Biochemist: Which surface of the target does this antibody Fv cover? The target is a DUF6233 domain-containing protein from Streptomyces.

Target sequence: MNELPPDPPRLRAILSHLDQQLATTETIATYLRLQREAVHRALTAADPAPTPQQRPQSPSRPKSAYISEQAIHQGHPLGCTVHVGGCVMATRPVTGLTAEEARGALSKDARFFHPCEFCRPDTALGILE

Starting Fv: VH: QVQLQQSDAELVKPGASVKISCKASGYTFTSYRMHWAKQKPEQGLEWIGYIYPKNGDTKYNEKFKGKATLTADKSSSTAYMQLNSLTSEDSAVYFCKRGMGPHWGQGTTLTVSS VL: DIQMTQSPASLSVSVGETVTITCRASENIYKRVAWYQQKQGKSPQLLVYAANNLQDGVPSRFSGSGSGTQYSLKINSLQSEDFGSYYCQHEDLGLFTFGGGTRLEIK

The predicted pose of the binder on its target:
């Protein structure tokens, strides 16, 4: 079963299946990386931390042109909202995104990644309907 | 100038269906979810659900599944809510609302009367 | 899913008084709260979004605060035009939940 068939039609079918699995796996990996980052931020927030007002807008994280905000209820992810960096509607911990990452999230994974209706990152990215 | 213009008040009989419209102007209709809410006289607001005109996705408050059906027509920039099997409990003012933010329709009063 | 418990249900106060209306969420909602004012026969009007951001055109006597599960709308030095109904609202990923409302009446 680990050996490949010798004929081109069956080889093409196998390749097509593997390519589809790779694409799905890359989407899942992106989702899991964003989830993992959100969990790390939640763990940091659960520790006794300095008062936020005592820390001016800190550069401890690089400023990003775009950000992803994940909503999790009772341990289950509901999805992510993409914002333009600095959006006041981003009230949960956020993960920075490049423009290319934000464009990919909004284009490839539209059932999970949604543009913020307040700051309109899709308009800023030039995404057409 | 963003505007949400709802259809006129309706007087209908129990058991009938009604379709309330919300015509949007002044913005890109497909870029925002359109929400619907119910308010009975002297009572609070209840969220019914939304439709996302870009792709037709809907979400419903469980209380209104089977009662309300949300649709949208991109070509006319109009969202619709159909209410089925009307009873006196459906008598209320119904609002459309564009996503988060300040934009509400003016309300459509539905009276279900025998 | 998320439940919003708003209190008090009604309040009778005089012009010039300070009022606090509260809203409690069934779980942490991360400041995803808006507050609306509704006059009789009118659509709701947005006052505050994201817990503590005042909507443009809203008088500075209105303010929002809170975190976690507890949120408040405060009205300093009530004016006659402030009487009406008030609602908190939670939103996340397009899912709305309204509080039960507070009717603010002149004493």
């Amino acid at each position: 079963m680990n050996e490949l068939p010798p004929d081109p039609p069956r080889l093409r079918a196998i390749l097509s299946h593997l390519d589809q699995q790779l694409a799905t796996t890359e989407t899942i990996a992106t989702y899991l990386r964003l989830q993992r980052e959100a969990v790390h931020r939640a763990l940091t927030a659960a520790d006794p931390a300095p008062t936020p007002q005592q820390r001016p807008q800190s550069p401890s994280r690089p400023k990003s042109a775009y950000i992803s905000e994940q909503a999790i209820h009772q341990g289950h992810p509901l999805g992510c909202t993409v914002h333009v960096g600095g959006c006041v509607m981003a009230t949960r911990p956020v993960t920075g995104l490049t423009a290319e990452e934000a464009r990919g999230a909004l284009s490839k994974d539209a059932r999970f990644f949604h543009p913020c209706e307040f700051c309109r990152p899709d308009t800023a990215l030039g995404i057409l309907e | 100038q963003v505007q949400l213009q709802q259809s006129d008040a309706e007087l209908v009989k129990p058991g009938a269906s009604v379709k309330i419209s919300c015509k949007a102007s002044g913005y890109t209709f497909t870029s925002y979810r359109m929400h619907w809410a119910k308010q009975k006289p002297e009572q609070g607001l209840e969220w019914i659900g939304y439709i996302y005109p870009k792709n037709g996705d809907t979400k419903y408050n469980e209380k209104f599944k089977g009662k309300a059906t949300l649709t949208a027509d991109k070509s006319s920039s109009t969202a619709y809510m159909q209410l089925n099997s009307l009873t006196s409990e459906d008598s209320a003012v119904y609002f459309c609302k564009r996503g988060m933010g300040p934009h509400w329709g003016q309300g459509t009063t539905l009276t279900v009367s025998s | 899913d998320i439940q919003m418990t708003q209190s008090p249900a009604s309040l009778s106060v005089s012009v010039g008084e300070t009022v606090t209306i509260t809203c409690r969420a069934s779980e942490n909602i991360y400041k995803r709260v808006a507050w609306y004012q509704q006059k009789q026969g009118k659509s709701p009007q947005l006052l505050v979004y994201a817990a503590n951001n005042l909507q443009d055109g809203v008088p500075s006597r209105f303010s929002g605060s809170g975190s976690g599960t507890q949120y408040s709308l405060k009205i300093n030095s009530l004016q006659s035009e402030d009487f009406g109904s008030y609602y908190c609202q939670h939103e996340d990923l397009g899912l709305f939940t309204f509080g039960g409302g507070t009717r603010l009446e002149i004493k």

Structural biologist: A patch of strands and loops. The light chain (LC) meets the target's Glu69 to Gly79 stretch and the loop around Thr91, while the heavy chain (HC) lies near Glu117 and Arg120. Numbering runs sequentially along each chain. Every structure and binding outcome here is predicted, and none is measured.

Biochemist: Each mutant is compared with the best design so far, the reference. In CDR-H1, HC Tyr32 rests against the target's Glu117 and Arg120. How does Y32V change affinity?

Structural biologist: It probably lowers it. Valine still touches both residues, so the contacts explain little, though it may cover them less well than a broad ring. We keep tyrosine.

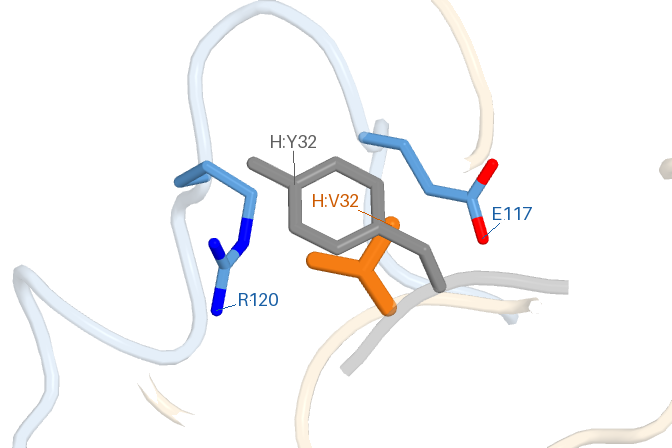
HC Y32V beside the target's Glu117 and Arg120, with the old side chain gray, the new one orange and target residues blue. The close-ups each come from a single predicted structure, whose polar contacts are dashed; only those that persist from model to model count as bonds in the text.

Biochemist: LC Arg32, in CDR-L1, forms a salt bridge with the target's Glu69 and hydrogen bonds to Thr91 and the Met89 backbone, but sits near the like-charged Arg92. Say whether R32Y raises binding.

Structural biologist: It doesn't; predicted binding falls. Tyrosine merely leans on Met89. Losing the salt bridge and hydrogen bonds likely costs more than removing the repulsion gains, so arginine stays.

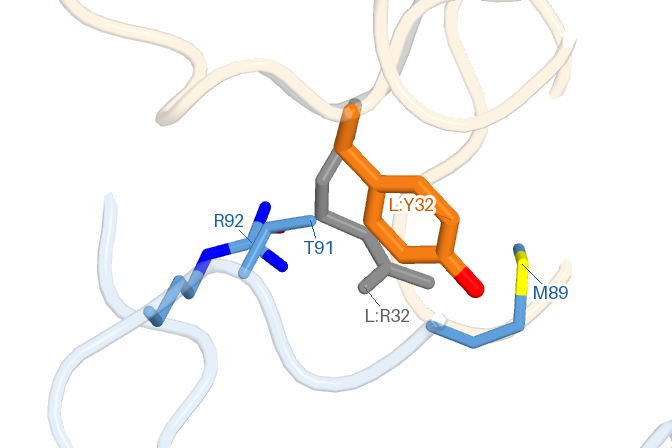
LC R32Y with the target's Met89, Thr91 and Arg92, the old binder overlaid on the new pose.

Biochemist: LC Leu93, in CDR-L3, lies against the target's Ala71, Leu78 and Gly79. Is L93I expected to increase affinity?

Structural biologist: No, little change is expected. Isoleucine keeps Ala71 and Gly79 and trades Leu78 for Cys80 and His114, apparently an even exchange between similar hydrophobic side chains. The reference stands.

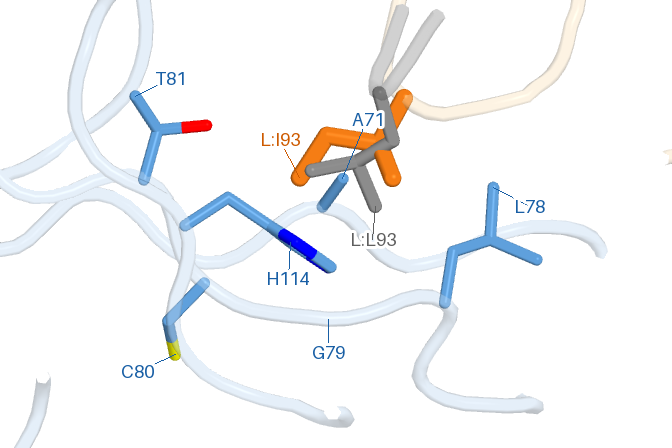
LC L93I among the target's Ala71, Leu78, Gly79, Cys80 and His114.

Biochemist: Does L93Y, replacing that same leucine, do anything to binding at all?

Structural biologist: Not really, it's predicted to be neutral. Tyrosine gives up leucine's contacts, touches the target's Thr81 and makes a backbone hydrogen bond with His76. The gains may simply balance the losses, and leucine remains.

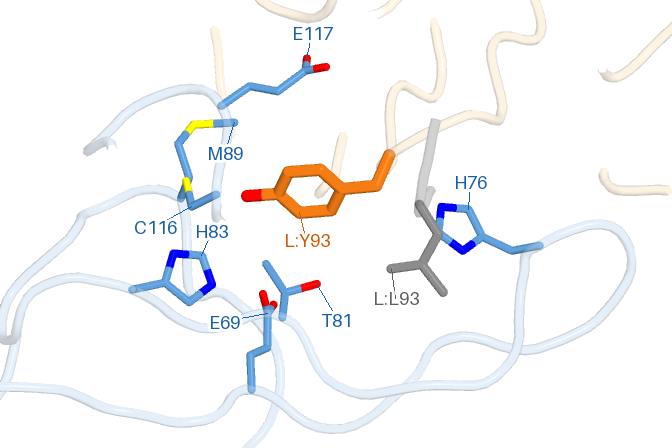
LC L93Y with target residues including His76 and Thr81.

Biochemist: Back to HC Tyr32, over the target's Glu117 and Arg120. What's Y32N likely to do to binding?

Structural biologist: Likely diminish it. Asparagine touches Glu117 but no longer Arg120. Like valine, it is smaller than tyrosine and may offer nothing to make up for the ring. We don't take it.

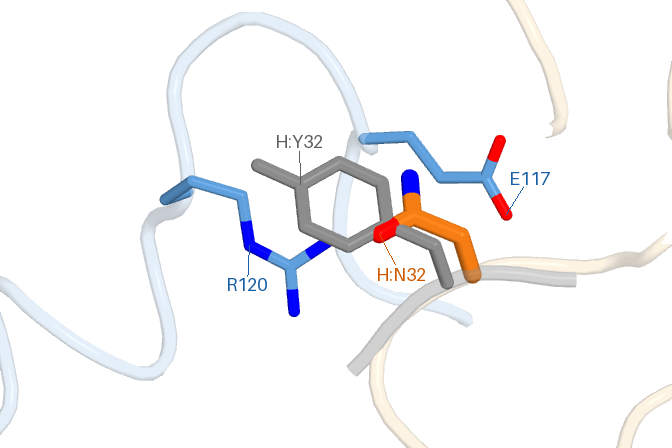
HC Y32N beside the target's Glu117 and Arg120.

Biochemist: How does LC L93D change affinity, with an acid where leucine meets the target's Ala71, Leu78 and Gly79?

Structural biologist: It probably lowers it. Aspartate hydrogen bonds to the target's His114 but loses all that packing. A carboxylate is costly to strip of water, and this largely nonpolar patch presumably repays it poorly. The reference is unchanged.

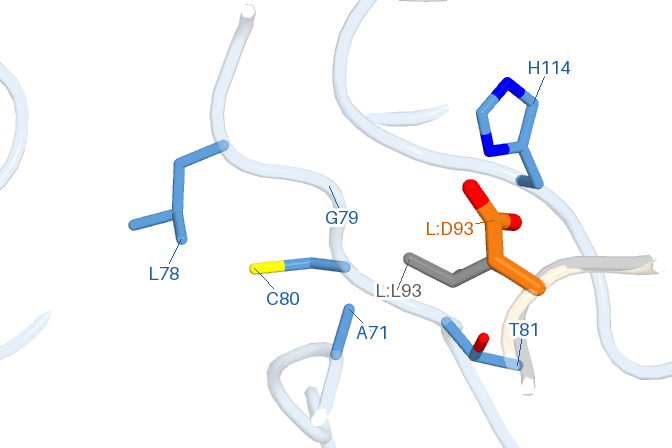
LC L93D with the target's Ala71, Leu78, Gly79 and His114.

Biochemist: Next door, LC Asp92 has a hydrogen bond to the target's His73 and a salt bridge to its Arg92. Say whether D92T raises binding.

Structural biologist: It doesn't; modelled binding is about flat. Threonine hydrogen bonds to the target's Arg92 and lets go of His73. That suggests the charge is dispensable here, though we keep aspartate for this comparison.

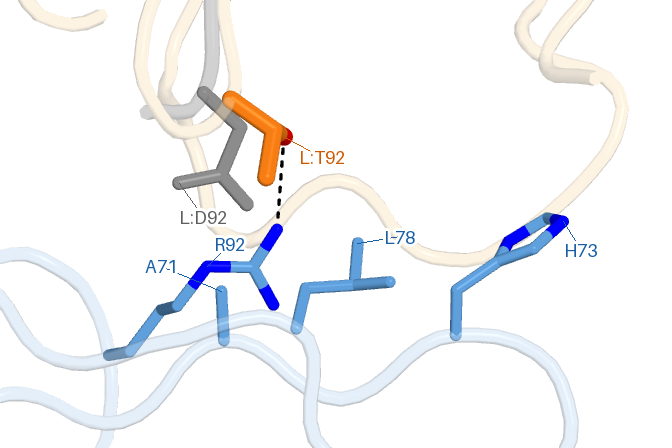
LC D92T near the target's Ala71, His73, Leu78 and Arg92.

Biochemist: HC Tyr52, in CDR-H2, only grazes the target's Pro115. Is Y52I expected to increase affinity?

Structural biologist: No, essentially no change is expected. Isoleucine makes no lasting contact with the target, and there was probably little to lose. Tyrosine stays.

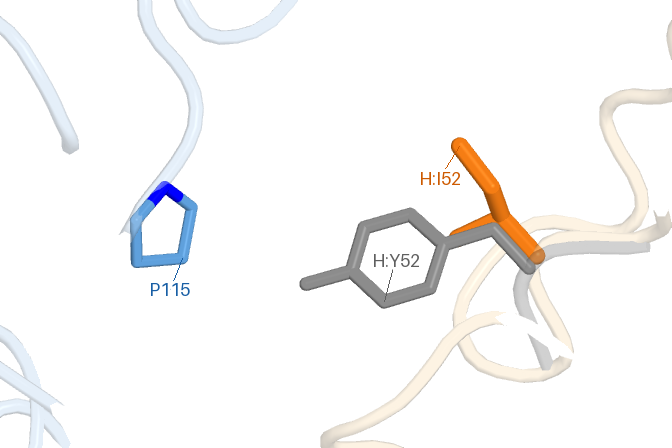
HC Y52I near the target's Pro115.

Biochemist: Does LC D92L, replacing the aspartate that binds the target's His73 and Arg92, do anything to binding?

Structural biologist: Yes, it's predicted to strengthen it. Leucine gives up both polar interactions and settles against the target's Leu78. Burying hydrophobic surface is plausibly worth more here than polar bonds that compete with water. This mutant becomes the reference.

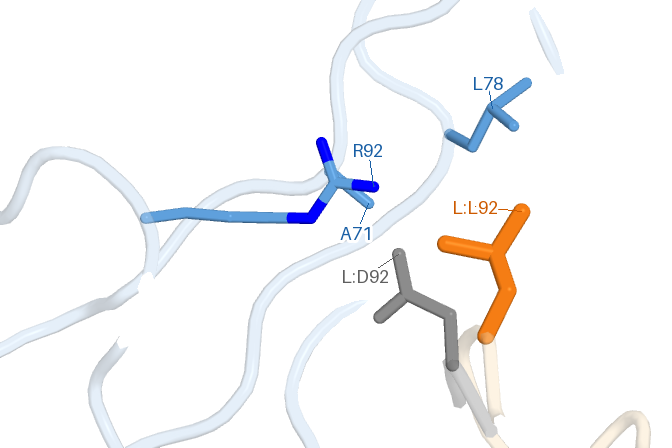
LC D92L with the target's Ala71, Leu78 and Arg92, the old binder superposed on the new pose.

Biochemist: What's HC Y52W likely to do, given how lightly tyrosine brushes the target's Pro115?

Structural biologist: Likely nothing. The larger ring does pack against Pro115, but without a predicted benefit. Taken with isoleucine, that suggests a tolerant position, and we leave it as tyrosine.

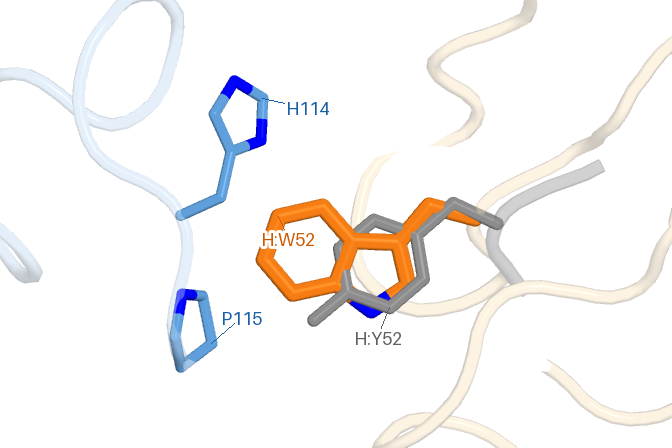
HC Y52W beside the target's His114 and Pro115.

Biochemist: LC Leu93 still sits on the target's Ala71, Leu78 and Gly79. How does L93H change affinity?

Structural biologist: It probably raises it. Histidine lies against Ala71, Gly79 and Cys80. Elsewhere, HC Arg33 and Tyr52 now touch the target's His114 and LC His90 hydrogen bonds to its Arg92, although contacts with His73 and Glu129 are lost. A compact, flat ring may help the whole Fv seat better. The new reference carries D92L+L93H on LC.

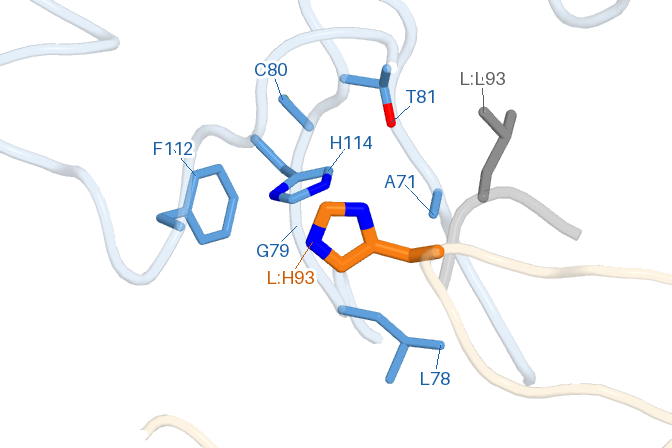
LC L93H among the target's Ala71, Leu78, Gly79, Cys80 and His114.

Biochemist: In this reference, HC Tyr32 packs against the target's Glu117. Say whether Y32D raises binding.

Structural biologist: It doesn't; computed binding is roughly level. Aspartate gains a salt bridge to the target's Arg120 but rests against the like-charged Glu117. The bridge may compensate for the missing ring as valine and asparagine could not, though those were compared with an earlier reference. Tyrosine is retained.

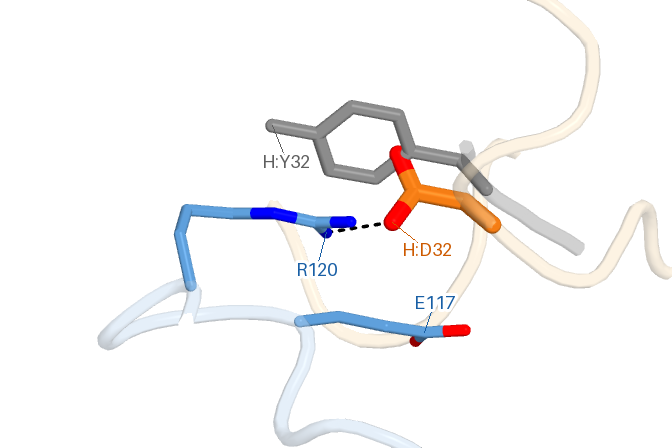
HC Y32D with the target's Glu117 and Arg120.

Biochemist: HC Ser31, in CDR-H1, makes a backbone hydrogen bond with the target's Arg120. Is S31G expected to increase affinity?

Structural biologist: No, it's expected to stay about the same. Glycine keeps that bond, so the serine side chain probably adds little. The reference holds.

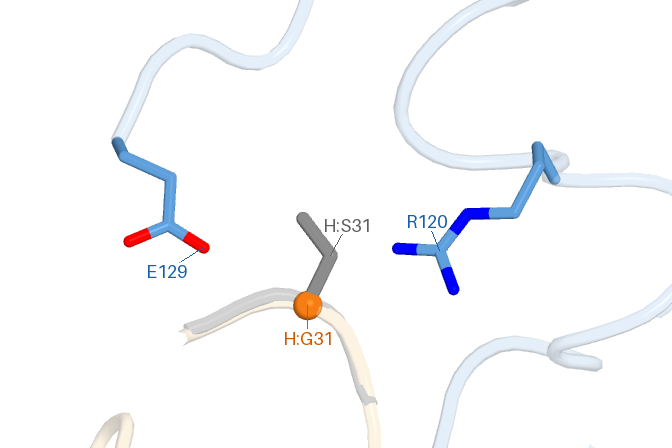
HC S31G with the target's Arg120 and Glu129.

Biochemist: LC His93 rests on the target's Ala71, Gly79 and Cys80. Does H93D do anything to binding?

Structural biologist: Yes, it weakens it in the prediction. Aspartate touches only Leu78, and HC Arg33 and Tyr52 lose the target's His114. An acid has now fared worse here against both leucine and histidine, suggesting this patch suits negative charge badly. We keep histidine.

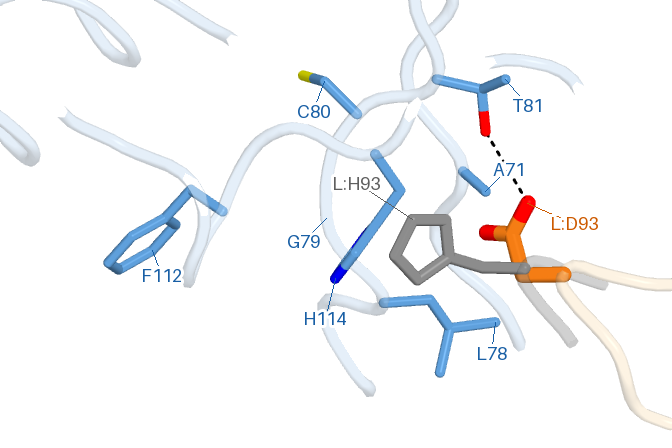
LC H93D with the target's Ala71, Leu78, Gly79, Cys80 and His114.

Biochemist: LC Arg32 still pairs with the target's Glu69, packs against Met89 and bonds to its backbone, and lies close to Arg92. What's R32K likely to do?

Structural biologist: Likely enhance it. Lysine preserves the salt bridge and backbone hydrogen bond, and it packs against the target's Arg92 without the close approach of like charges. Other contacts shift too: HC Met100 gains a backbone hydrogen bond with Glu117, while HC Asp57 loses a salt bridge to Arg111. My inference is that lysine keeps what tyrosine lost while easing arginine's repulsion. It joins the reference.

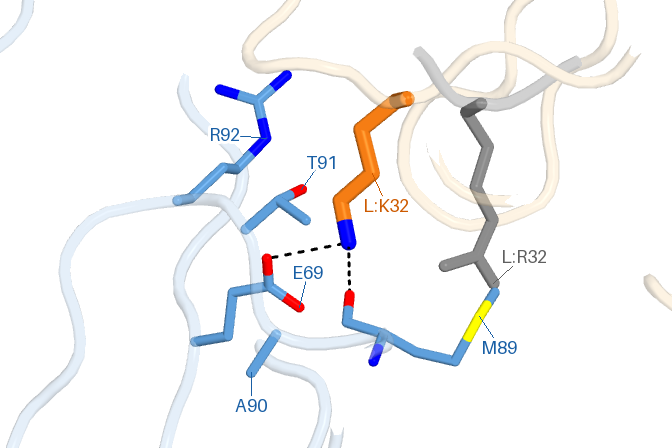
LC R32K with the target's Glu69, Met89, Thr91 and Arg92.

Biochemist: Which design comes out best overall?

Structural biologist: The one with LC R32K+D92L+L93H and an unchanged HC. It is predicted to bind far better than the start, with a confidently modelled interface.

Final Fv: VH: QVQLQQSDAELVKPGASVKISCKASGYTFTSYRMHWAKQKPEQGLEWIGYIYPKNGDTKYNEKFKGKATLTADKSSSTAYMQLNSLTSEDSAVYFCKRGMGPHWGQGTTLTVSS VL: DIQMTQSPASLSVSVGETVTITCRASENIYKKVAWYQQKQGKSPQLLVYAANNLQDGVPSRFSGSGSGTQYSLKINSLQSEDFGSYYCQHELHGLFTFGGGTRLEIK

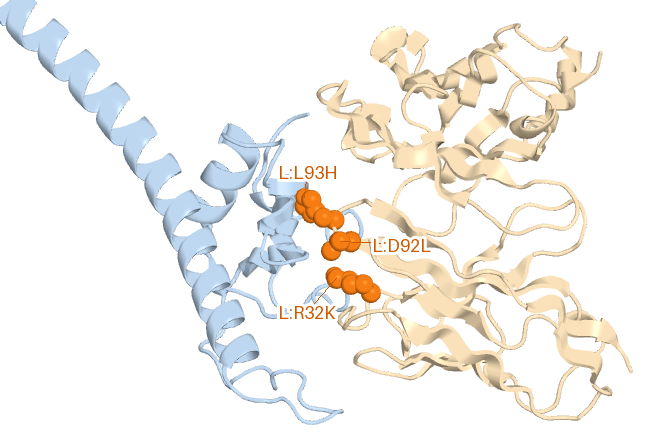
The whole final complex, with the target pale blue, the binder pale orange and the side chains that differ from the start as orange spheres.

Biochemist: So what does this target want from a binder?

Structural biologist: The predictions favor a positive charge at LC 32, lysine over arginine, to engage the target's Glu69 and Met89 backbone. They favor hydrophobic leucine at LC 92, against His73 and Leu78, and histidine at LC 93, over Ala71 and the stretch from Leu78 to Cys80. LC Tyr30, Lys31 and Tyr49 and HC Arg33 also contact the target, but their preferences are untested.

At HC 32, tyrosine suits the surface by the target's Glu117, and aspartate does about as well. HC 31 and 52 tolerate the mutations tried. The predictions argue against valine or asparagine at HC 32, tyrosine in place of the charge at LC 32, and aspartate at LC 93.